Q: The target is endoribonuclease YoeB: MYLVKFARQAAKDARRLKSAGLDKKAKVLVAVVSKDPFGYPPAFEPLVGSLQGMYSRRINRQHRFVYEVIEGELEEGGVAYEGIVRVLSMWTHYESF

The starting minibinder is: MSKEERAEIKEGIKYYEKNLSKTTSPKYRKFSKEMIKILKKYLSGDATPEEEKETRKAVRRIARQ

Here is the predicted structure of the unmutated complex.
């Protein structure tokens, strides 16, 4: 199980997704990556180039759920985690190289 | 494997096949081809706990390459 954290940009994007009626899809993706950052389904892709080490899952045609995985056991609030999933953005569409 | 799970695996295969028709990136193409192979192998089996563990391990390996 992974602790999900939101970077500043992703927190702003969450508000935009809620206003666009897409927050339910984002919540499903949070649950998926919390259980397994590489869980399938739904589909995901490793990013390349300057974004290498990050991963992308589709929210809709236009928006992507972009995150990184930081391995390493930790405890927070009495719960043990295998690592951190840091959500970097949710509003930006990244073209594959 | 349930009917719903089978349908989701098939949708994933189609997703990665569509990626191959759209991308010229060697890394995206390699990842997509490997995912298709892994998912087709899983679809052909009985979704036993051992098969699920092996599939998850294979997916993690190619995701982290």
């Amino acid at each position: 199980m992974y602790l999900v954290k939101f970077a500043r940009q992703a927190a702003k994007d969450a508000r935009r997704l809620k206003s666009a009626g897409l927050d339910k899809k984002a919540k499903v993706l949070v649950a998926v990556v919390s259980k397994d950052p590489f869980g399938y389904p739904p589909a995901f892709e490793p990013l390349v180039g300057s974004l290498q080490g990050m991963y992308s899952r589709r929210i809709n045609r236009q928006h992507r759920f972009v995150y990184e995985v930081i391995e390493g056991e930790l405890e927070e609030g009495g719960v043990a985690y295998e690592g951190i999933v840091r959500v970097l953005s949710m509003w930006t569409h990244y073209e594959s190289f | 494997m349930s009917k719903e799970e089978r349908a989701e695996i098939k949708e994933g295969i189609k997703y990665y096949e569509k990626n191959l028709s759209k991308t010229t990136s060697p890394k995206y193409r390699k990842f997509s081809k490997e995912m298709i192979k892994i998912l087709k192998k899983y679809l052909s089996g009985d979704a036993t706990p051992e098969e699920e563990k092996e599939t998850r391990k294979a997916v993690r390996r190619i995701a982290r390459q």

All structures and binding outcomes here are computed predictions rather than measurements.

The first variant changes the binder's asparagine 19 to methionine, leucine 39 to isoleucine and alanine 63 to valine. What happens?

A: Asn19 grazes target Glu45, Leu39 rests on target Tyr40, and Ala63 sits against target Phe38 and Phe44, its backbone hydrogen-bonded to target Tyr55. The variant scores below the starting design, which remains the current lead. Met19 meets target Glu45 and Ile39 keeps target Tyr40, but Val63 leans on target Tyr55 instead of Phe44. Branched valine may fit poorly, though its effect is not isolated.

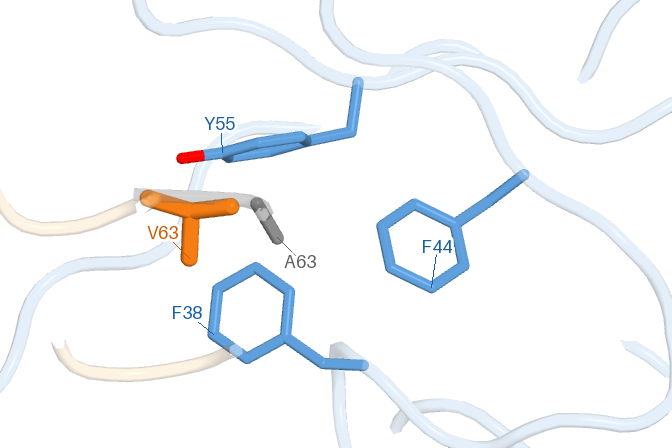
Alanine 63 to valine beside target Phe38, Phe44 and Tyr55, with the old side chain gray, the new orange and the target's residues blue. Each close-up shows one of several predicted models, with close polar atoms joined by dashes; the description keeps to bonds found in a majority of the models.

Q: What about serine 25 to aspartate, in a binder loop?

A: Ser25 just brushes target Phe97. Predicted binding is essentially unchanged, and serine stays. Asp25 lies against target Val48, a greasy partner that probably offers a carboxylate little.

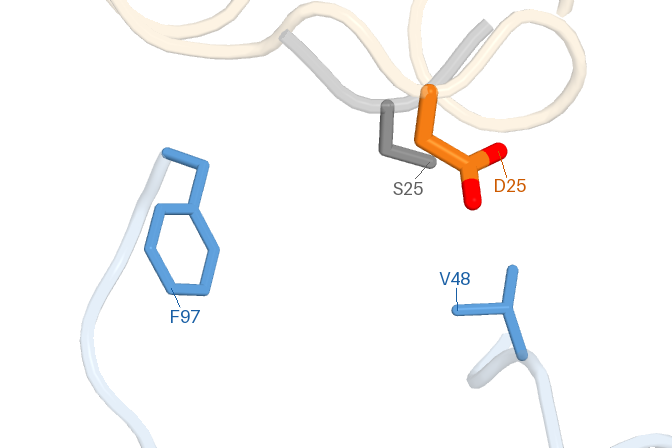
Serine 25 to aspartate, near target Val48 and Phe97.

Q: And lysine 27 to phenylalanine, phenylalanine 31 to tryptophan and alanine 63 to valine?

A: In the binder's second helix, Lys27 touches target Val48 and Phe31 covers target Phe44 and Pro46; Ala63 also adjoins that Phe44. Predicted binding is reduced. No reliable bound arrangement emerges, so crowding by the larger side chains is only a guess.

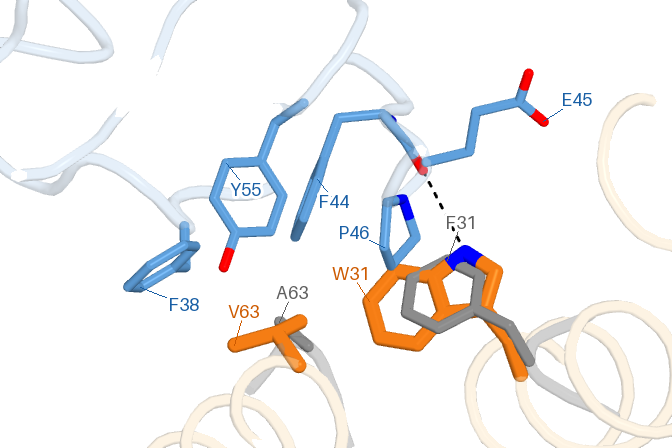
Alanine 63 to valine and phenylalanine 31 to tryptophan, with target Phe38, Phe44 and Pro46.

Q: How does alanine 63 to leucine fare alone?

A: Ala63, in the third helix, tucks its methyl against target Phe38 and Phe44. This replacement is predicted to be very harmful, leaving the binder's placement uncertain. The space beside these rings probably suits only a small side chain.

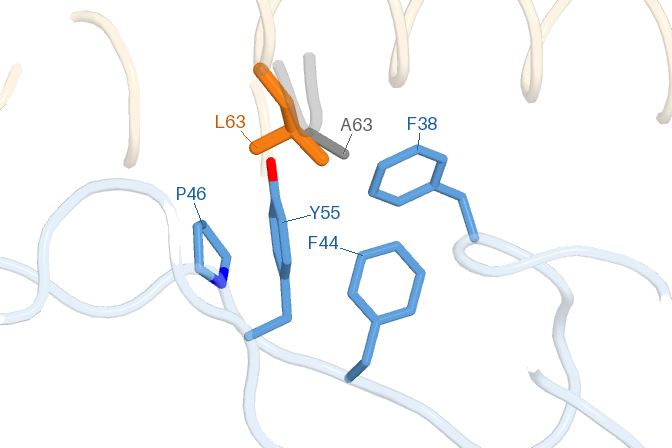
Alanine 63 to leucine, among target Phe38, Phe44 and Tyr55.

Q: Suppose alanine 63 to leucine comes with tyrosine 28 to phenylalanine and arginine 61 to lysine?

A: Ala63 faces the same rings, Tyr28 lies against target Glu45, and Arg61 has no lasting target contact. The variant scores far below the current lead, with no dependable pose. Leu63 could suffice to explain that.

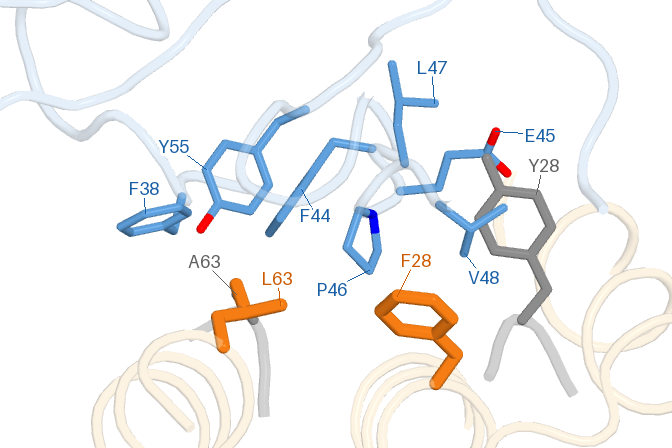
Alanine 63 to leucine and tyrosine 28 to phenylalanine, with target Phe38, Phe44 and Glu45.

Q: What of isoleucine 9 to valine, tyrosine 28 to glutamine and leucine 39 to tryptophan?

A: Ile9 and Leu39 both touch target Tyr40, while Tyr28 meets target Glu45. Predicted binding is greatly improved, and this becomes the current lead. Val9 contacts target Pro41, Gln28 hydrogen-bonds to the target's Pro46 backbone and touches its Val48, and Trp39 spreads across target Tyr40 through Ala43. Binder Tyr42 and Arg56 also engage target Tyr40. An amide suited to exposed backbone and a broader ring may both help, but no replacement can be credited alone.

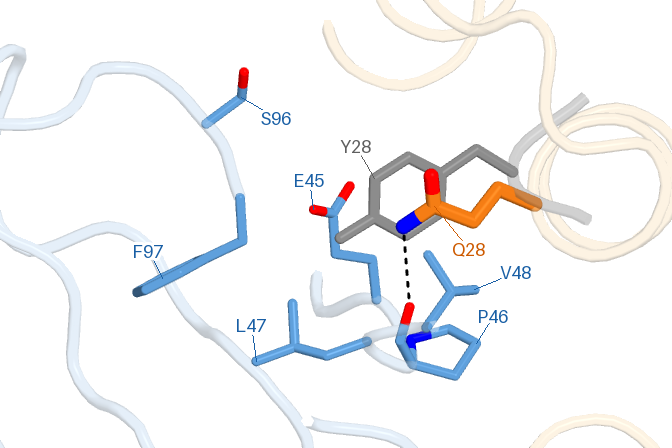
Tyrosine 28 to glutamine, beside target Glu45, Pro46 and Val48.

Q: What does glutamate 8 to asparagine do?

A: Glu8, in the first helix, rests against target Pro41. The replacement is predicted to be harmful. Asn8 keeps that contact, but binder Val9 and Trp39 lose theirs with the proline. Despite new contacts to target Tyr40, the shorter, neutral residue may shift the packing unfavorably.

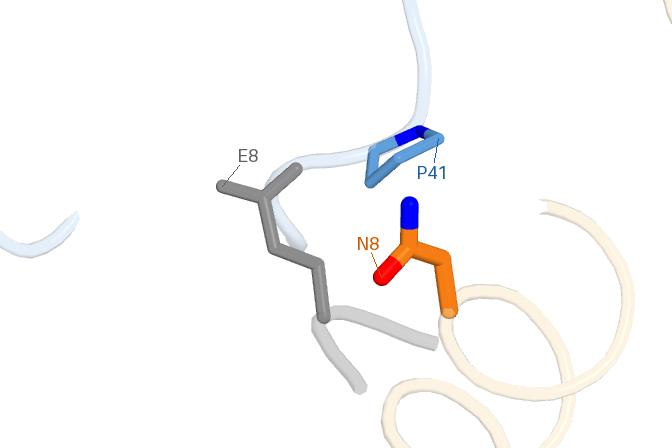
Glutamate 8 to asparagine, next to target Pro41.

Q: And phenylalanine 31 to asparagine?

A: Phe31 lies across target Phe44, Glu45 and Pro46. Predicted binding is sharply reduced, and no convincing complex forms. A small polar amide probably cannot cover this largely hydrophobic patch.

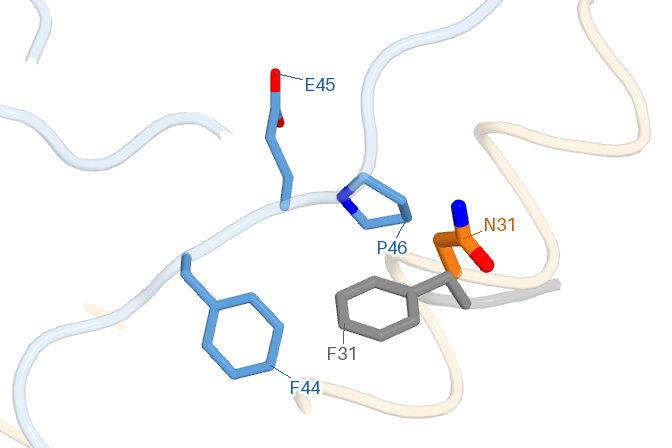
Phenylalanine 31 to asparagine, overlaid on the earlier pose with target Phe44, Glu45 and Pro46.

Q: How about glutamate 5 to valine, tryptophan 39 to valine and arginine 64 to histidine?

A: Glu5 touches target Pro41, Trp39 spans target Tyr40 through Ala43, and Arg64 contacts target Phe38 and salt-bridges target Glu71. Together they are predicted to be harmless, but are not carried forward. Val5 loses steady contact, Val39 retains target Tyr40, and His64 retains target Phe38. Binder Val9 and Met35 now pack against that tyrosine, perhaps compensating.

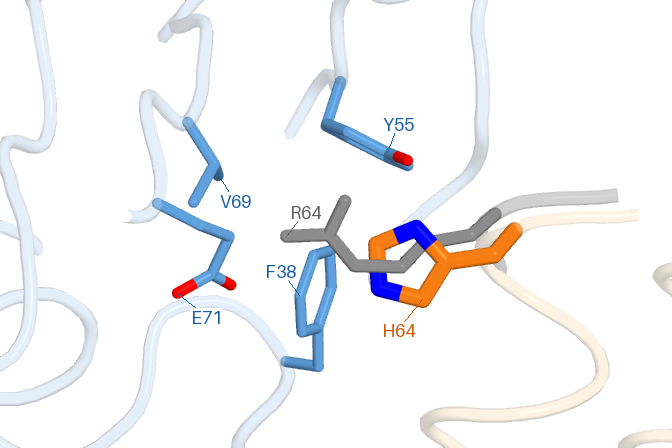
Arginine 64 to histidine, with target Phe38 and Glu71.

Q: What follows from lysine 27 to glutamine?

A: In the current lead, Lys27 only skims target Gln52. Predicted binding is about unchanged, so lysine remains. Gln27 hardly reaches target Val48 and Gln52, suggesting a peripheral position.

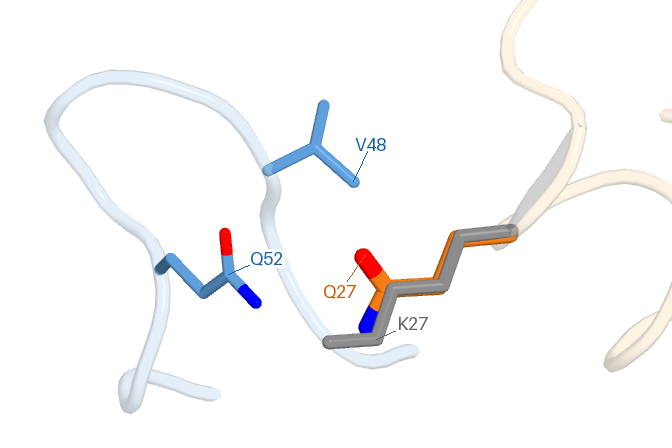
Lysine 27 to glutamine, near target Val48 and Gln52.

Q: And glutamate 5 to phenylalanine, phenylalanine 31 to arginine and arginine 56 to leucine?

A: Glu5 meets target Pro41, Phe31 covers target Phe44 through Pro46, and Arg56 hydrogen-bonds to the target's Tyr40 backbone. This variant scores far below the current lead and cannot be placed reliably. Charge on a hydrophobic patch and a lost hydrogen-bond donor are both plausible causes.

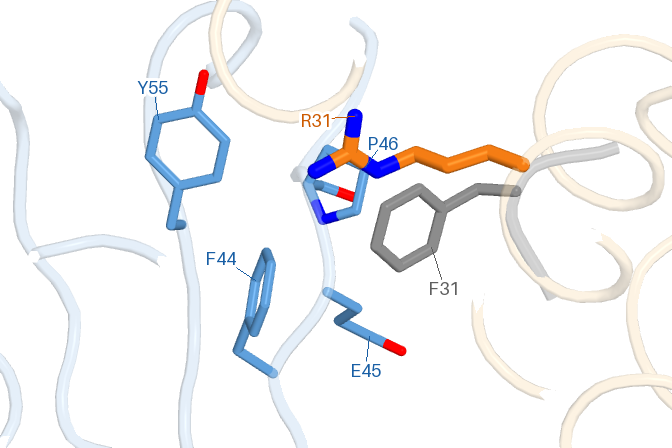
Phenylalanine 31 to arginine, overlaid on the earlier pose with target Phe44 and Pro46.

Q: What about valine 9 to alanine, tryptophan 39 to valine and arginine 56 to tyrosine?

A: Val9 touches target Pro41, while Trp39 and Arg56 hold target Tyr40. Predicted binding is greatly reduced. Val39 still meets that tyrosine, but Tyr56 scarcely does, and Ala9 loses steady contact. Since Val39 is tolerated in another combination, suspicion falls on the other replacements or on cumulative losses around this loop.

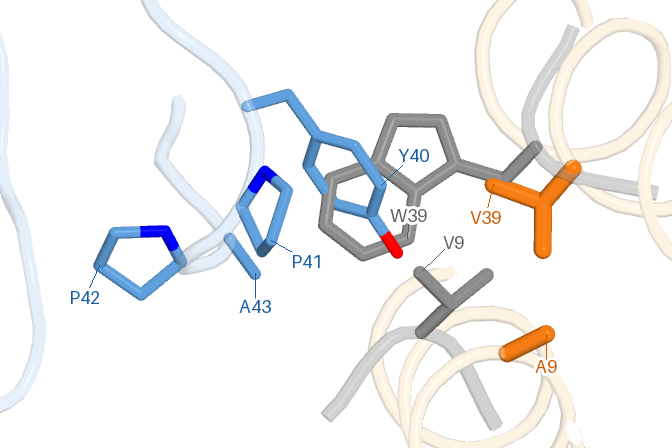
Tryptophan 39 to valine and valine 9 to alanine, with target Tyr40 through Ala43.

Q: Next, tyrosine 42 to alanine, arginine 56 to tyrosine and alanine 63 to leucine?

A: Binder Tyr42 and Arg56 contact target Tyr40; Ala63 adjoins target Phe38 and Phe44. The set is predicted to be very harmful. Its contacts are uncertain, but it includes Leu63, already costly alone.

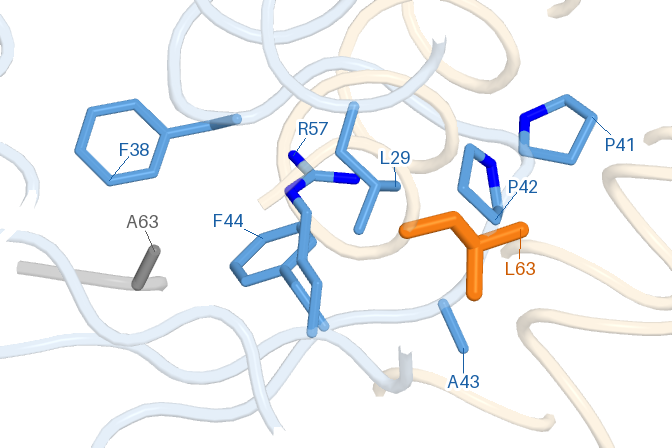
Alanine 63 to leucine, overlaid on the earlier pose with target Phe38 and Phe44.

Q: And tyrosine 42 to alanine by itself?

A: Tyr42, in the second helix, leans on target Tyr40. The variant scores below the current lead. Ala42 makes no lasting contact, so lost ring packing is the likely cost.

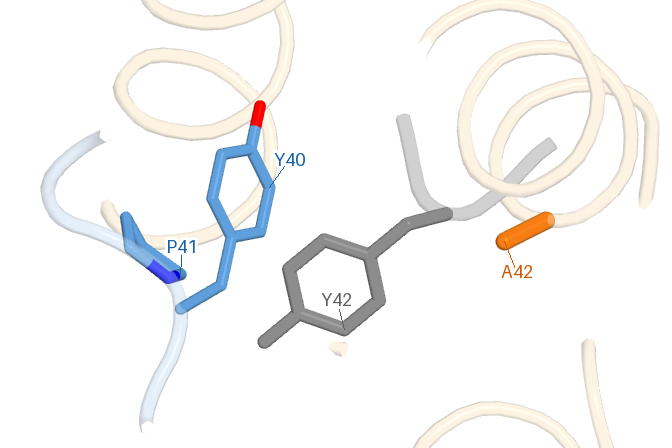
Tyrosine 42 to alanine, near target Tyr40 and Pro41.

Q: How do glutamate 8 to serine, glutamine 28 to alanine and arginine 60 to leucine fare?

A: Glu8 touches target Pro41, and Gln28 bonds to the target's Pro46 backbone. Arg60 salt-bridges the target's Asp36 and Glu71, hydrogen-bonds to its Tyr2 and rests on its Phe38. Predicted binding is strongly reduced, with no trustworthy pose. Removing these polar interactions probably matters, though their shares are unknown.

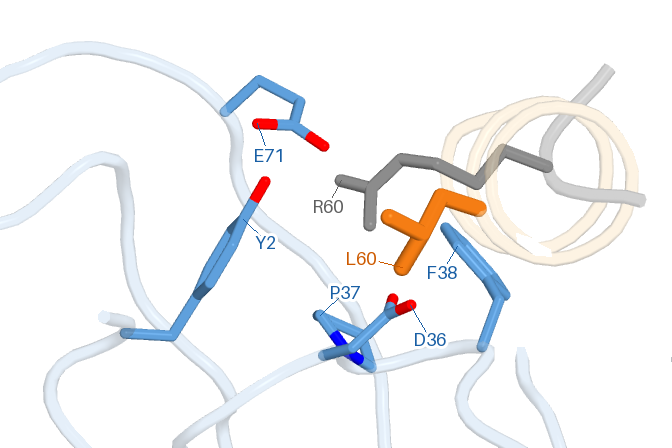
Arginine 60 to leucine, overlaid on the earlier pose with target Tyr2, Asp36, Phe38 and Glu71.

Q: What does tyrosine 15 to alanine do?

A: Tyr15, in the first helix, touches target Ala43 and hydrogen-bonds to target Glu45. The variant scores above the current lead and takes its place. Ala15 has no steady contact, but the backbones of binder Val9 and Ile13 now hydrogen-bond to target Tyr40, while binder Trp39 and Tyr42 lose contacts. The helix may settle better without the ring. However, those bonds also appear in the lower-scoring Asn8 variant, so they cannot fully explain the gain.

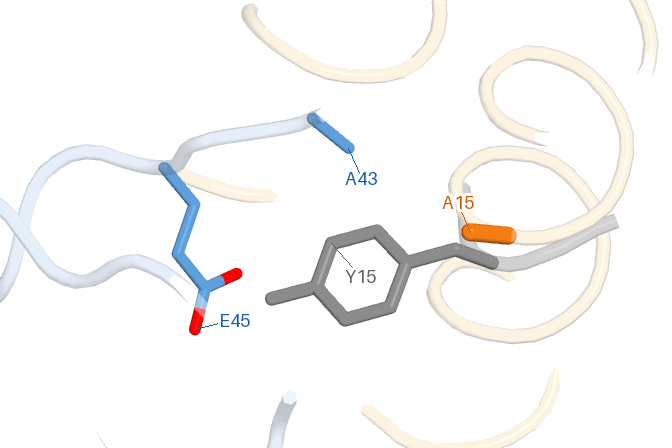
Tyrosine 15 to alanine, beside target Ala43 and Glu45.

Q: And isoleucine 13 to valine, valine 59 to alanine and alanine 63 to leucine?

A: Ile13 bonds through its backbone to target Tyr40; Val59 and Ala63 meet target Phe44. Predicted binding is greatly reduced, and the pose is unresolved. Shrinking a neighbor apparently fails to accommodate Leu63.

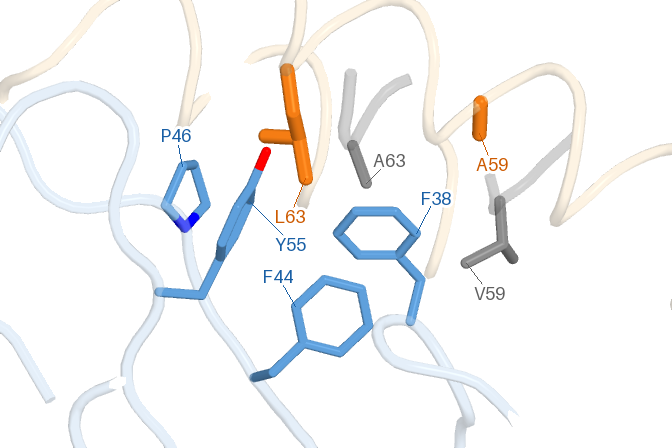
Alanine 63 to leucine and valine 59 to alanine, overlaid on the earlier pose with target Phe38 and Phe44.

Q: What about valine 9 to tyrosine, glycine 12 to glutamine and arginine 56 to methionine?

A: Val9 and Arg56 engage target Tyr40, and Gly12 grazes target Tyr40 and Ala43. This combination is predicted to be very harmful. No clear placement emerges; added bulk may obstruct the first helix, and methionine cannot supply arginine's hydrogen bond.

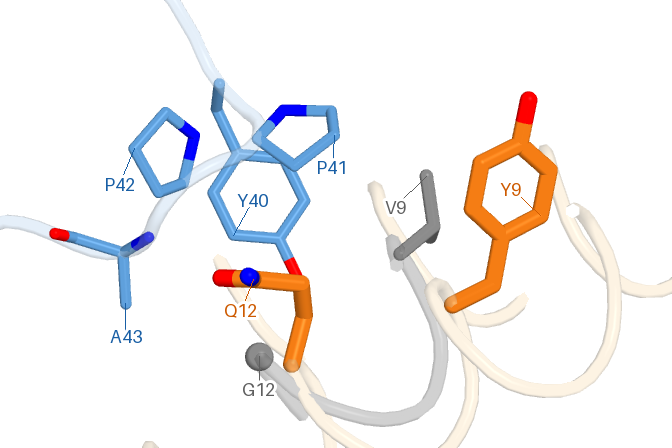
Valine 9 to tyrosine and glycine 12 to glutamine, overlaid on the earlier pose with target Tyr40 through Ala43.

Q: And asparagine 19 to leucine, glutamine 28 to tyrosine and serine 44 to asparagine?

A: Asn19 hydrogen-bonds to target Glu45, and Gln28 to the target's Pro46 backbone; binder Ser44 has no steady target partner. The variant scores far below the current lead. Without a dependable pose, losing those bonds is only a plausible explanation.

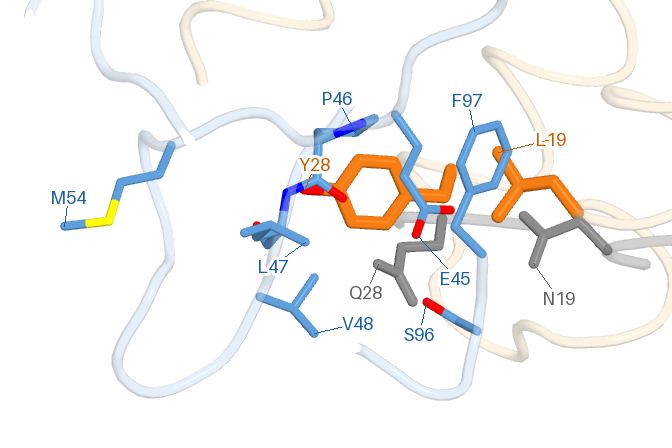
Glutamine 28 to tyrosine and asparagine 19 to leucine, overlaid on the earlier pose with target Glu45, Pro46 and Val48.

Q: Which design is best overall?

A: It carries isoleucine 9 to valine, tyrosine 15 to alanine, tyrosine 28 to glutamine and leucine 39 to tryptophan. It scores far above the start, with a confidently predicted interface: MSKEERAEVKEGIKAYEKNLSKTTSPKQRKFSKEMIKIWKKYLSGDATPEEEKETRKAVRRIARQ

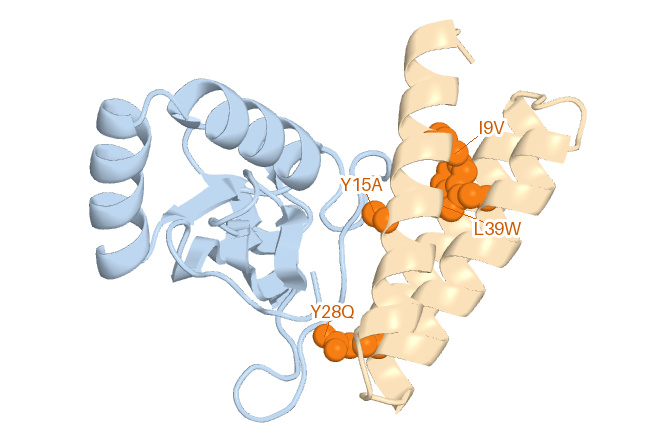
The final complex, with the target pale blue, the binder pale orange and side chains differing from the start as orange spheres.

Q: What does this target want from a binder?

A: The predictions favor close packing along the target's loop from Phe38 to Val48. Single replacements argue most clearly for a hydrophobic ring at binder position 31 and a small residue at 63. They also favor Glu8, Tyr42 and alanine over tyrosine at 15. Binder Val9, Tyr16, Met35 and Trp39 surround target Tyr40, though valine can serve at 39 in one combination.

Combined replacements suggest, less firmly, keeping the binder's polar partners: Gln28 and Arg56 for the target's backbone, Asn19 for its Glu45 and Arg60 for its Asp36. The predictions disfavor enlarging Ala63, making position 31 polar or charged, and probably adding bulk at 9 and 12.